The surface this antibody Fv covers on a bacterial STAS-like domain-containing protein is made mostly of loops, along with a few helical residues. It mixes lysines and arginines with aromatic rings, prolines and some acidic side chains.

Target sequence: MTQSRVSVAKDFSKYPAGRFIADGPASGEEFRERFLLPALRNNNSLIIELDGTRGYGSSFLEEAFGGAVREGFGPDFVRESIELVTDDESLKEEIYDYIDHGANPE

Starting Fv: VH: QITLKESGPTLVKPTQTLTLTCTVSGFSVTKHELHWIRQPPGKALEWLGVILVTGGAKYNAAFMSRLTITKDNSKNQVVLTMNNMDPVDTATYYCARLDLEDDADDYWGQGTLVTVSS VL: DIQMTQSPSSLSASVGDRVTITCKASQDVDKYLAWYQQKPGKAPKLLIYDASSRYTGVPDRFSGSGYGTDFTFTISSLQPEDIATYFCQQDKKLPFTFGQGTKLEIK

The two are predicted to dock like this:
């Protein structure tokens, strides 16, 4: 299994924002489409570095990670396919919650 | 050796469109965000926008209606286009690579003065 | 937009003096505050980032402190080559915004 690495701050944007590509650059949908789904489809492990941005909105995180589940990947598979790297443990917990509830947001 | 250099016209007339090119050496525009920042004579710096590694751009809302930032990965260049220039747009224009975090980067071009007058 | 306000706007000091410049943000910027030095006709040079971290090659007489909205920049012992304009910048939120600058002169 190949392991890849992406830094949100360096490879995507220091200012991630918005849910959908239609909302503007650096949306949760864009991050999912560019980085997360390619890794999931290829059965690759993805290390996601989350620090270095100026924060994350809930719409961004939910669309990126919960949206991966809605694309047809099981929550356990998504969890096992990614490694979240951050000093913010509550951010990890929020993302895992979005993954677990991706099929039924809310 | 990392360098950024702004090139383009130094004099434009009111209502004309300004096009500036930032030519980058020592790194790839596919790997780093690049910012456009200007400084009117004797005034504070004004952030104009950033071109993301992914090719999208984010803009200062004050300039958004007349500003476009694009890049050409094959030429390692970033292009600023600003429509409907006005004398108040007279400034030195900079492109910069600014990563203000643990392994901070601070690389600016030398700047180019653009004068807008009849 | 986050407004950055510096004080003082100009300052005259002697070689060897301690110089202090302050910067106030209109909104909380956490630690995301930088200090630059700019000499006439030149691009800005980064001195301090993350409120208190010195950039590579910056002498240790330059320091910064603060968090949130109130920030301080200090030159511990002024040198002749420190004649410049100094300004703060927040990078918490886009658009980046800059202080109006403090012009530093030697008596």
């Amino acid at each position: 299994m190949t392991q890849s690495r992406v830094s949100v701050a360096k490879d995507f944007s220091k200012y991630p924002a918005g849910r959908f590509i239609a909302d503007g650059p650096a949306s949760g949908e864009e991050f999912r489409e560019r980085f997360l789904l390619p890794a999931l489809r290829n059965n690759n492990s993805l290390i996601i570095e989350l620090d270095g941005t100026r924060g994350y909105g809930s719409s961004f995180l939910e669309e990126a990670f919960g949206g991966a589940v809605r694309e047809g990947f099981g929550p356990d598979f998504v969890r096992e396919s990614i490694e979240l790297v951050t000093d913010d443990e509550s951010l990890k917990e929020e993302i895992y919650d979005y993954i677990d509830h991706g099929a039924n947001p809310e | 050796q990392i360098t950024l250099k702004e090139s383009g016209p130094t004099l434009v007339k009111p209502t004309q469109t300004l096009t500036l090119t930032c030519t980058v050496s020592g790194f790839s525009v596919t790997k780093h965000e690049l910012h456009w920042i200007r400084q009117p004579p004797g005034k504070a710096l004004e952030w104009l926008g950033v071109i993301l590694v992914t090719g999208g751009a984010k803009y200062n809302a004050a300039f958004m209606s007349r500003l476009t930032i694009t890049k050409d990965n094959s030429k390692n260049q970033v292009v600023l286009t600003m429509n409907n220039m006005d004398p108040v747009d007279t400034a030195t224009y900079y492109c910069a690579r600014l990563d203000l975090e643990d392994d901070a980067d601070d690389y600016w071009g030398q700047g180019t003065l653009v004068t807008v007058s009849s | 937009d986050i407004q950055m306000t510096q004080s003082p706007s100009s300052l005259s000091a002697s070689v060897g003096d301690r110089v202090t410049i302050t910067c106030k943000a209109s909104q909380d910027v956490d630690k995301y505050l930088a200090w630059y030095q700019q000499k006439p006709g030149k691009a800005p040079k980064l001195l301090i980032y993350d409120a208190s971290s010195r950039y590579t090659g910056v002498p240790d007489r330059f320091s910064g402190s603060g968090y949130g909205t109130d920030f301080t920049f200090t030159i511990s012992s002024l040198q002749p080559e420190d004649i410049a304009t100094y300004f703060c910048q927040q990078d918490k939120k886009l658009p980046f915004t800059f202080g109006q600058g403090t012009k530093l002169e030697i008596k």

All structures and binding outcomes here come from computational prediction, and none is measured. Numbering is sequential along each chain; H: and L: mark the binder's heavy and light chains, and target residues have no prefix.

The target's helices contribute Lys10, Asp11, Phe12, Glu30 and Arg34, and its loops supply Ser13 through Ala17, Pro25, Ala26, Thr53 and Arg54. In the starting design, CDR-H2 lies against Phe12 and its neighbours, while the light chain meets Tyr15 and Arg54. Each step is made on the best design so far and compared with it.

## Step 1: CDR-L1

What happens when L:Tyr32Glu trades an aromatic ring for an acid?

The variant is predicted to bind far more weakly. L:Tyr32 rests against Arg54, and with glutamate there the complex cannot be modelled reliably. An acid might seem a natural partner for arginine, but a ring probably offers its flat guanidinium group a better surface. Tyrosine stays.

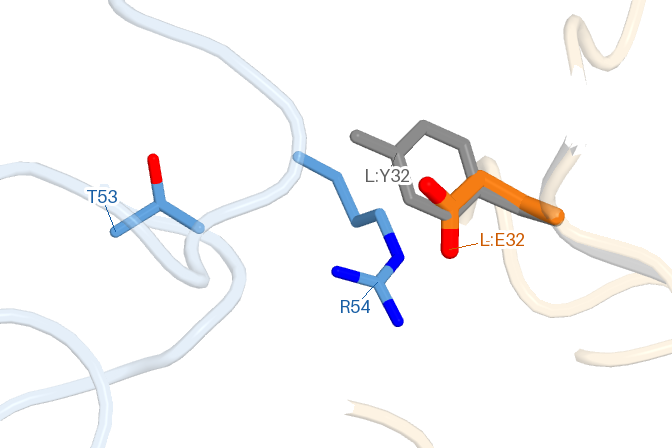
L:Tyr32Glu overlaid on the earlier pose, with the old side chain gray, the new one orange, and target Thr53 and Arg54 blue. Only one of the repeated predictions is pictured each time, with dashes for its possible hydrogen bonds; a bond that most other predictions lack is treated as absent in the text.

## Step 2: CDR-L3

Does shortening a hydrophobic side chain with L:Leu94Val matter?

It is expected to hurt. L:Leu94 sits against Tyr15, whereas the valine variant has no dependable placement on the target. Valine is shorter and branches closer to the backbone, so it may fail to reach the ring. Leucine is kept.

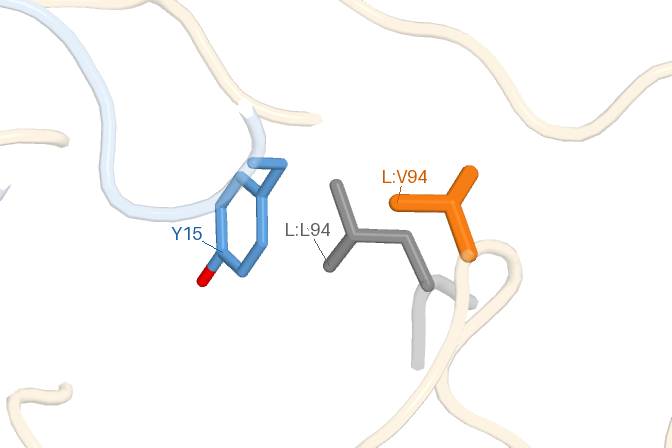
L:Leu94Val beside target Tyr15.

## Step 3: CDR-H2

How does the long, positive side chain of H:Thr54Arg fare?

Predicted affinity decreases sharply. H:Thr54 nestles against Phe12 and Arg34, and its backbone hydrogen-bonds to Arg34. The variant gives no trustworthy structure, but extra bulk and a positive charge beside Arg34 are plausible causes. The substitution is dropped.

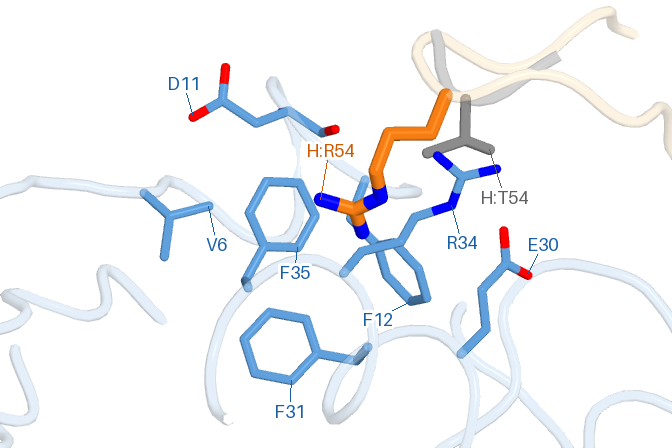
H:Thr54Arg overlaid on the earlier pose, with target Phe12, Glu30, Arg34 and nearby residues.

## Step 4: CDR-H3

What follows from H:Glu101Asp, which keeps the charge and removes a methylene?

This design is predicted to bind more tightly. The glutamate only grazes Lys14, Gly52 and Arg54, while aspartate forms a salt bridge with Lys14, suggesting that the shorter chain positions its carboxylate better. Elsewhere, H:Leu52 loses its packing against Ser13, and H:Lys58 comes to rest on Pro25, giving up its Tyr15 packing and its hydrogen bond to the Pro25 backbone. H:Asp101 is carried forward.

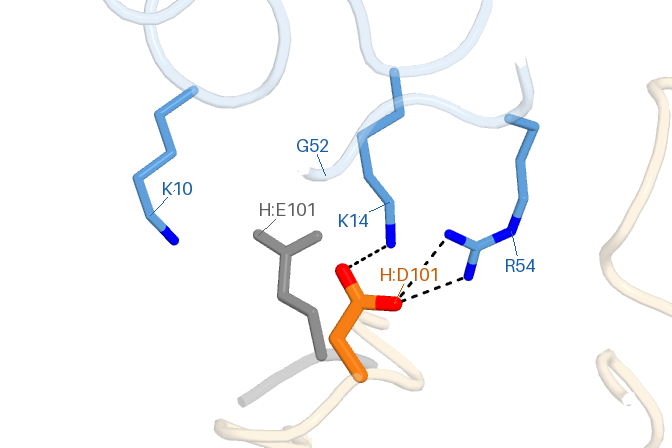
H:Glu101Asp with target Lys10, Lys14, Gly52 and Arg54.

## Step 5: CDR-H2

What does adding a branched side chain through H:Gly56Ile do?

The variant ranks far lower. H:Gly56 makes only glancing contact with Pro25, and with isoleucine the binding geometry becomes uncertain. The loop may need glycine's small size or its unusual backbone freedom, and glycine remains.

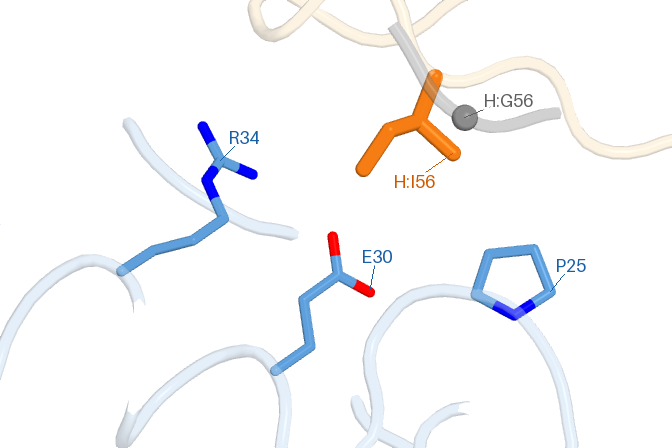
H:Gly56Ile with target Pro25, Glu30 and Arg34.

## Step 6: CDR-H1 and CDR-H3

How does the design respond when H:Glu33Leu + H:Asp101Gly removes two acids?

It is predicted to bind much worse. In the best design so far, H:Glu33 just brushes Phe12, Ser13 and Lys14, while H:Asp101 pairs with Lys14. No convincing complex emerges for the variant. Losing negative charge near that lysine is a likely cause, though the two effects cannot be separated. Both acids stay.

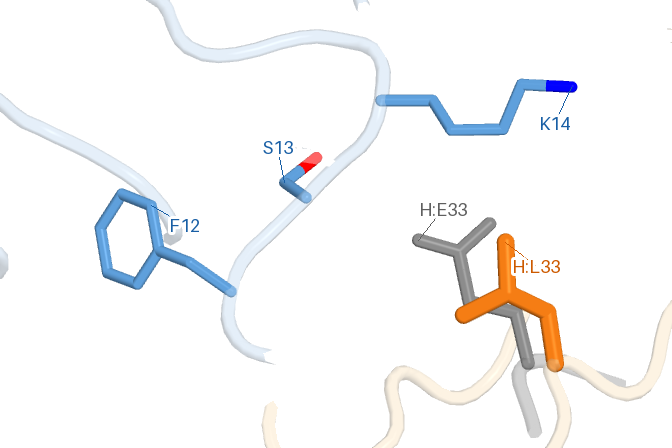
H:Glu33Leu overlaid on the earlier pose, with target Phe12, Ser13 and Lys14.

## Step 7: CDR-L3

Does the hydroxyl added by L:Phe96Tyr make a difference?

Predicted affinity increases. Phenylalanine already lies against Tyr15, and tyrosine keeps that contact while adding a hydrogen bond to it. Tyr15 has a polar tip as well as a ring, so it seems to favor a partner that is both aromatic and polar. This becomes the best design so far.

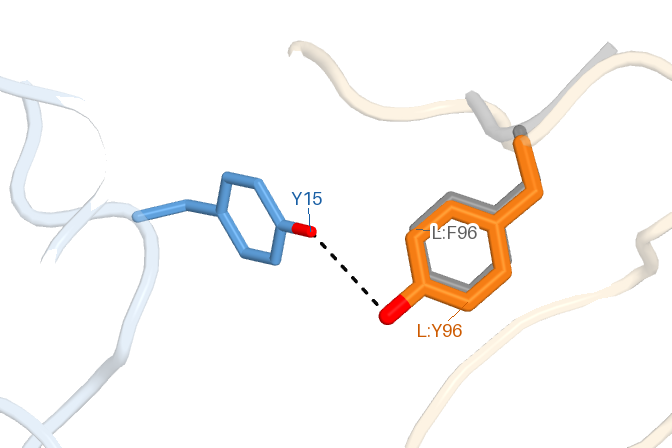
L:Phe96Tyr beside target Tyr15.

## Step 8: CDR-H2 and CDR-L3

What comes of combining a new acid with a larger ring in H:Leu52Glu + L:Tyr96Trp?

The design is predicted to bind far more tightly. H:Leu52 only skims Phe12, Ser13, Pro25 and Ala26, whereas glutamate both presses against Ser13 and hydrogen-bonds to it, a bond that leucine's side chain cannot make. L:Trp96 retains a hydrogen bond to Tyr15 but loses the packing. The Ser13 contact may explain the gain, yet neither substitution is tested alone. Both are carried forward.

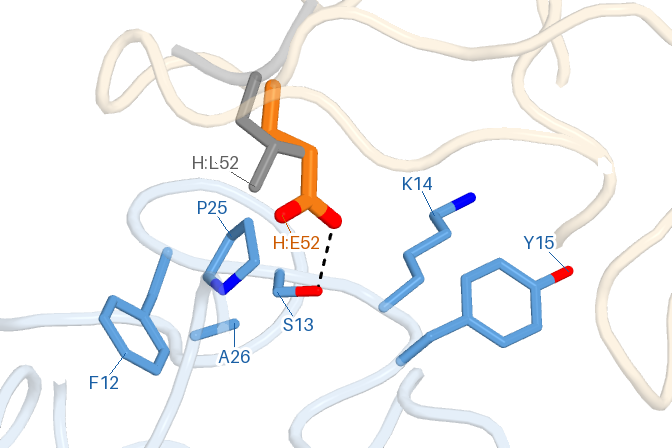
H:Leu52Glu with target Phe12, Ser13, Lys14, Tyr15, Pro25 and Ala26.

## Step 9: CDR-H3

What is the effect of exchanging a charge for a hydroxyl in H:Asp99Ser?

Predicted affinity is about the same. H:Asp99 now forms salt bridges with Lys10 and Lys14, and serine replaces them with a hydrogen bond to Lys14. That may suffice because H:Asp101 still supplies negative charge nearby. With no clear gain, aspartate stays.

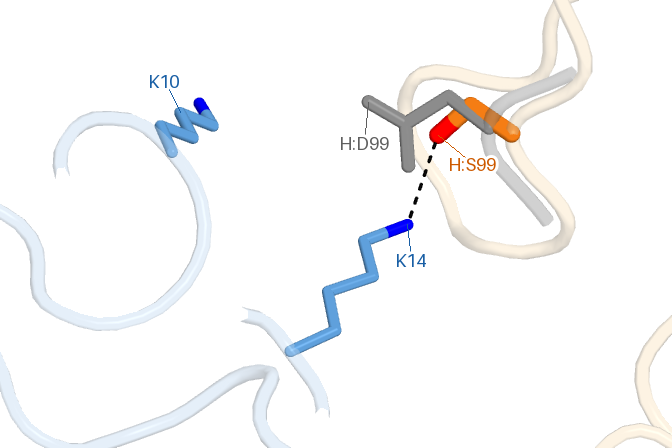
H:Asp99Ser with target Lys10 and Lys14.

## Step 10: CDR-H2

Where does H:Glu52Thr + H:Gly56Asp, which moves an acid along the loop, leave the design?

It ranks much lower. Threonine loses the hydrogen bond and packing with Ser13 and hardly reaches Phe12. H:Asp56 gains contact with Pro25 but sits near Glu30, where like charges probably repel. H:Val53 and H:Thr54 also lose their packing against Phe12. Either substitution could be responsible, and neither is kept.

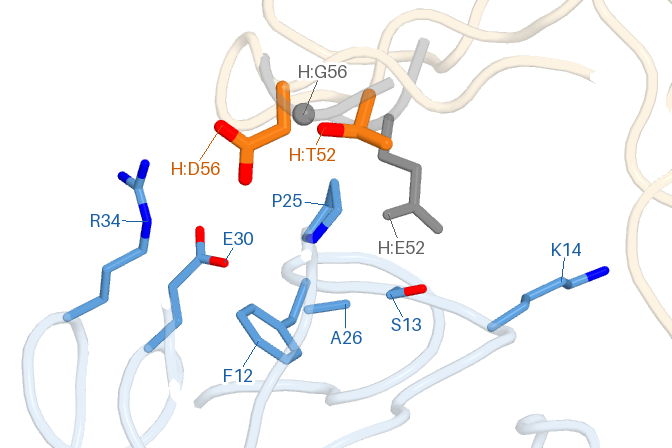
H:Glu52Thr + H:Gly56Asp with target Phe12, Ser13, Pro25, Glu30 and nearby residues.

## Step 11: CDR-L3

How does an aromatic ring compare with leucine in L:Leu94Tyr?

The variant is predicted to bind more weakly. Both side chains lie against Tyr15, so the contacts do not explain the difference. Together with the valine result, this suggests that leucine, which is retained, has a size and shape suited to the spot.

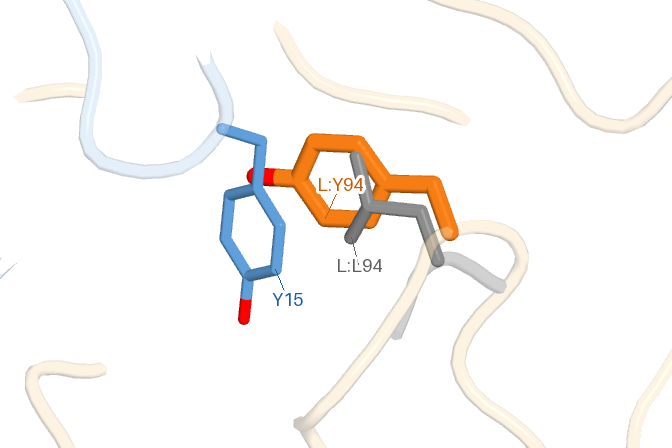
L:Leu94Tyr beside target Tyr15.

## Step 12: CDR-H2 and CDR-H3

What happens when H:Lys58Gly + H:Asp101Tyr replaces two charged residues?

The pair is expected to hurt greatly. At this stage H:Lys58 hydrogen-bonds to the Tyr15 backbone and leans on Pro25, while glycine scarcely meets Tyr15. H:Tyr101 lies against Arg54 but gives up aspartate's salt bridges to Lys10 and Lys14. The binder also shifts, losing the packing of H:Glu52 against Ser13 and of H:Val53 against Asp11 and Phe12. The cost cannot be assigned to either substitution alone, and both are discarded.

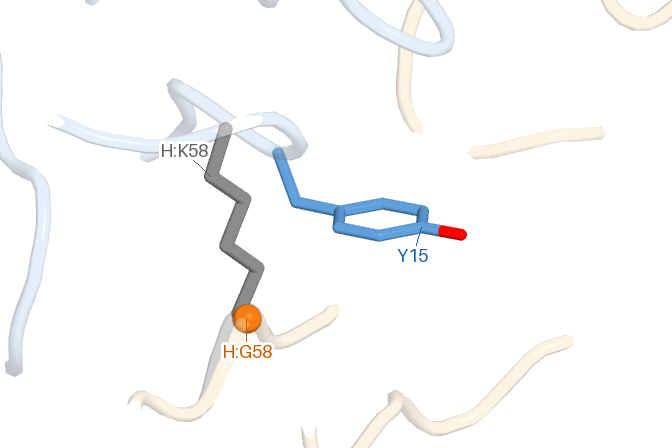
H:Lys58Gly near target Tyr15, with the old binder overlaid on the new pose.

## Step 13: CDR-H2

What does the larger side chain of H:Val53Tyr bring?

Predicted affinity decreases steeply. Valine fits against Asp11 and Phe12, and the tyrosine variant cannot be placed with any certainty. This helical surface probably leaves too little room for a ring. Valine remains.

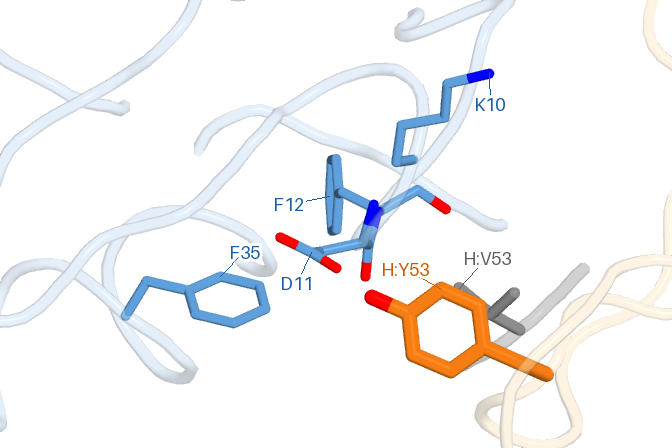
H:Val53Tyr overlaid on the earlier pose, with target Lys10, Asp11, Phe12 and Phe35.

## Step 14: CDR-H2

How does the same ring fare one position along, in H:Thr54Tyr?

This variant is predicted to bind worse. Tyrosine keeps threonine's contacts with Phe12 and Arg34, adds packing against Ala26 and Glu30, and hydrogen-bonds to the Ala26 backbone. However, H:Val53 loses its hold on Phe12, and the backbone of H:Leu100 loses a hydrogen bond to Arg54. The bulkier residue seems to gain local contacts at the expense of the wider fit, so threonine stays.

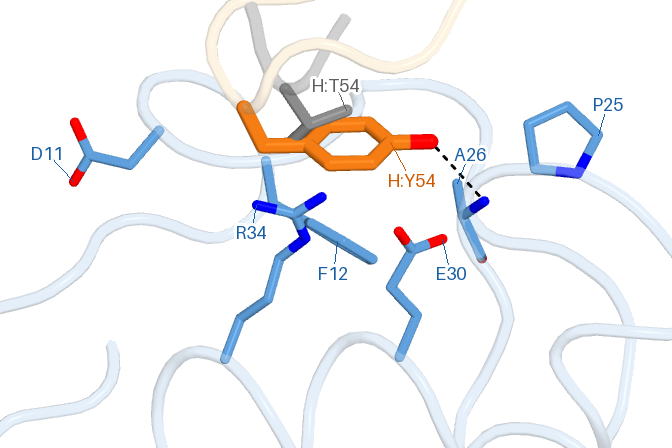
H:Thr54Tyr with target Asp11, Phe12, Pro25, Ala26, Glu30 and Arg34.

## Step 15: CDR-H2 and CDR-H3

Do the added bulk and rigidity of H:Ala57Val + H:Asp99Pro change the ranking?

The variant ranks about level with the best design so far. Alanine and valine alike make only slight contact with Pro25. Proline loses the salt bridges to Lys10 and Lys14, but its backbone hydrogen-bonds to Lys14, while the H:Leu100 backbone bond to Arg54 disappears. As with serine, the charge of H:Asp99 appears dispensable. Neither substitution is carried forward.

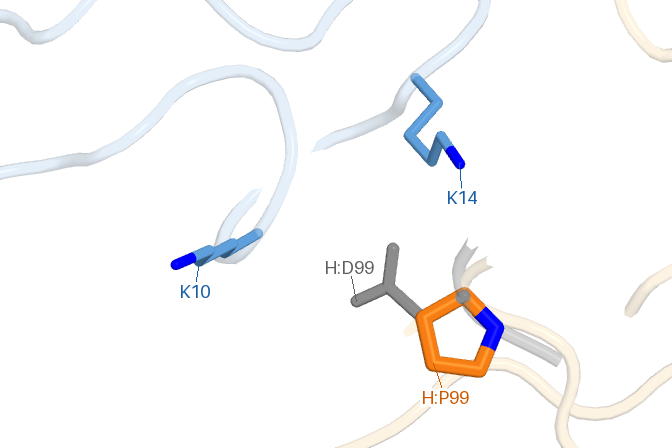
H:Asp99Pro with target Lys10 and Lys14.

## Step 16: CDR-L1 and CDR-L3

What results from the smaller polar residues of L:Tyr32Asn + L:Lys92Thr?

The design is predicted to bind far worse. L:Tyr32 lies against Arg54, while L:Lys92 only lightly touches Tyr15 and Arg54, and the variant has no well-defined binding mode. Loss of the ring would agree with step 1, although the lysine substitution may contribute. Both are dropped.

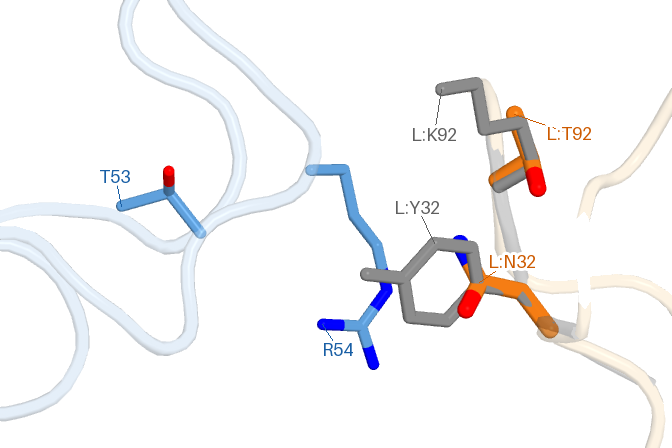
L:Tyr32Asn + L:Lys92Thr overlaid on the earlier pose, with target Thr53 and Arg54.

## Step 17: CDR-L1

How does a longer amide do on its own, in L:Tyr32Gln?

Predicted affinity decreases markedly. Glutamine hydrogen-bonds to the Thr53 backbone instead of resting against Arg54, and the binder moves. H:Glu33 gains a salt bridge to Lys14 and contact with Tyr15, and H:His35 hydrogen-bonds to Tyr15. In exchange, H:Glu52 loses its packing against Ser13, as does H:Val53 against Asp11 and Phe12. The tyrosine appears to help orient the whole Fv, and it is kept.

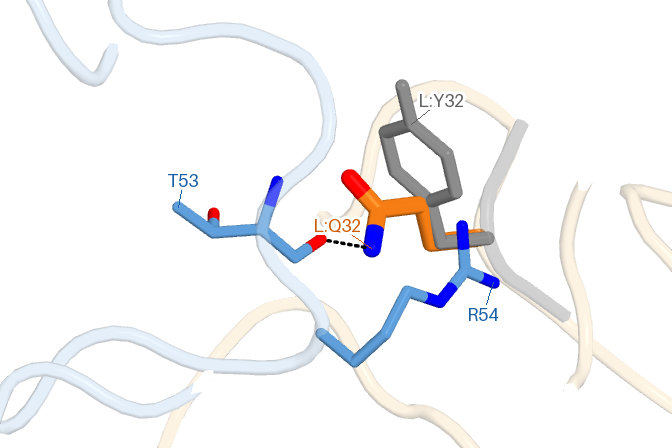
L:Tyr32Gln near target Thr53 and Arg54, with the old binder overlaid on the new pose.

## The best design and what the target favors

The best design overall is that of step 8, which differs from the start by H:Leu52Glu + H:Glu101Asp + L:Phe96Trp. It is predicted to bind far better than the start, and its interface is modelled with confidence.

Final Fv: VH: QITLKESGPTLVKPTQTLTLTCTVSGFSVTKHELHWIRQPPGKALEWLGVIEVTGGAKYNAAFMSRLTITKDNSKNQVVLTMNNMDPVDTATYYCARLDLDDDADDYWGQGTLVTVSS VL: DIQMTQSPSSLSASVGDRVTITCKASQDVDKYLAWYQQKPGKAPKLLIYDASSRYTGVPDRFSGSGYGTDFTFTISSLQPEDIATYFCQQDKKLPWTFGQGTKLEIK

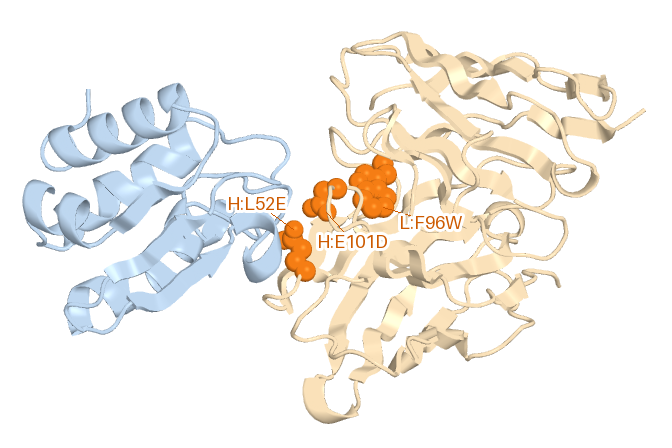
The final complex, with the target pale blue, the binder pale orange, and side chains that differ from the start as orange spheres.

Around Arg54, the predictions favor the aromatic ring of L:Tyr32, accompanied by a salt bridge from L:Asp91 and backbone hydrogen bonds from L:Asp91 and H:Leu100, neither of which is varied here. At Tyr15, they favor the medium-sized hydrophobic L:Leu94 and a ring that can hydrogen-bond, such as L:Tyr96 or L:Trp96. Lys10 and Lys14 are best met by the short acid H:Asp101, while H:Asp99 tolerates replacements that keep a hydrogen bond to Lys14.

In CDR-H2, the preferred arrangement has the polar H:Glu52 reaching Ser13, the compact H:Val53 and H:Thr54 covering Asp11, Phe12 and Arg34, and H:Lys58 spanning Pro25 and the Tyr15 backbone. The predictions argue against bulky replacements for H:Val53, H:Thr54 or H:Gly56, like charges beside Arg34 or Glu30, and acids or amides in place of L:Tyr32. They also disfavor new local contacts that come at the cost of CDR-H2's fit against Phe12.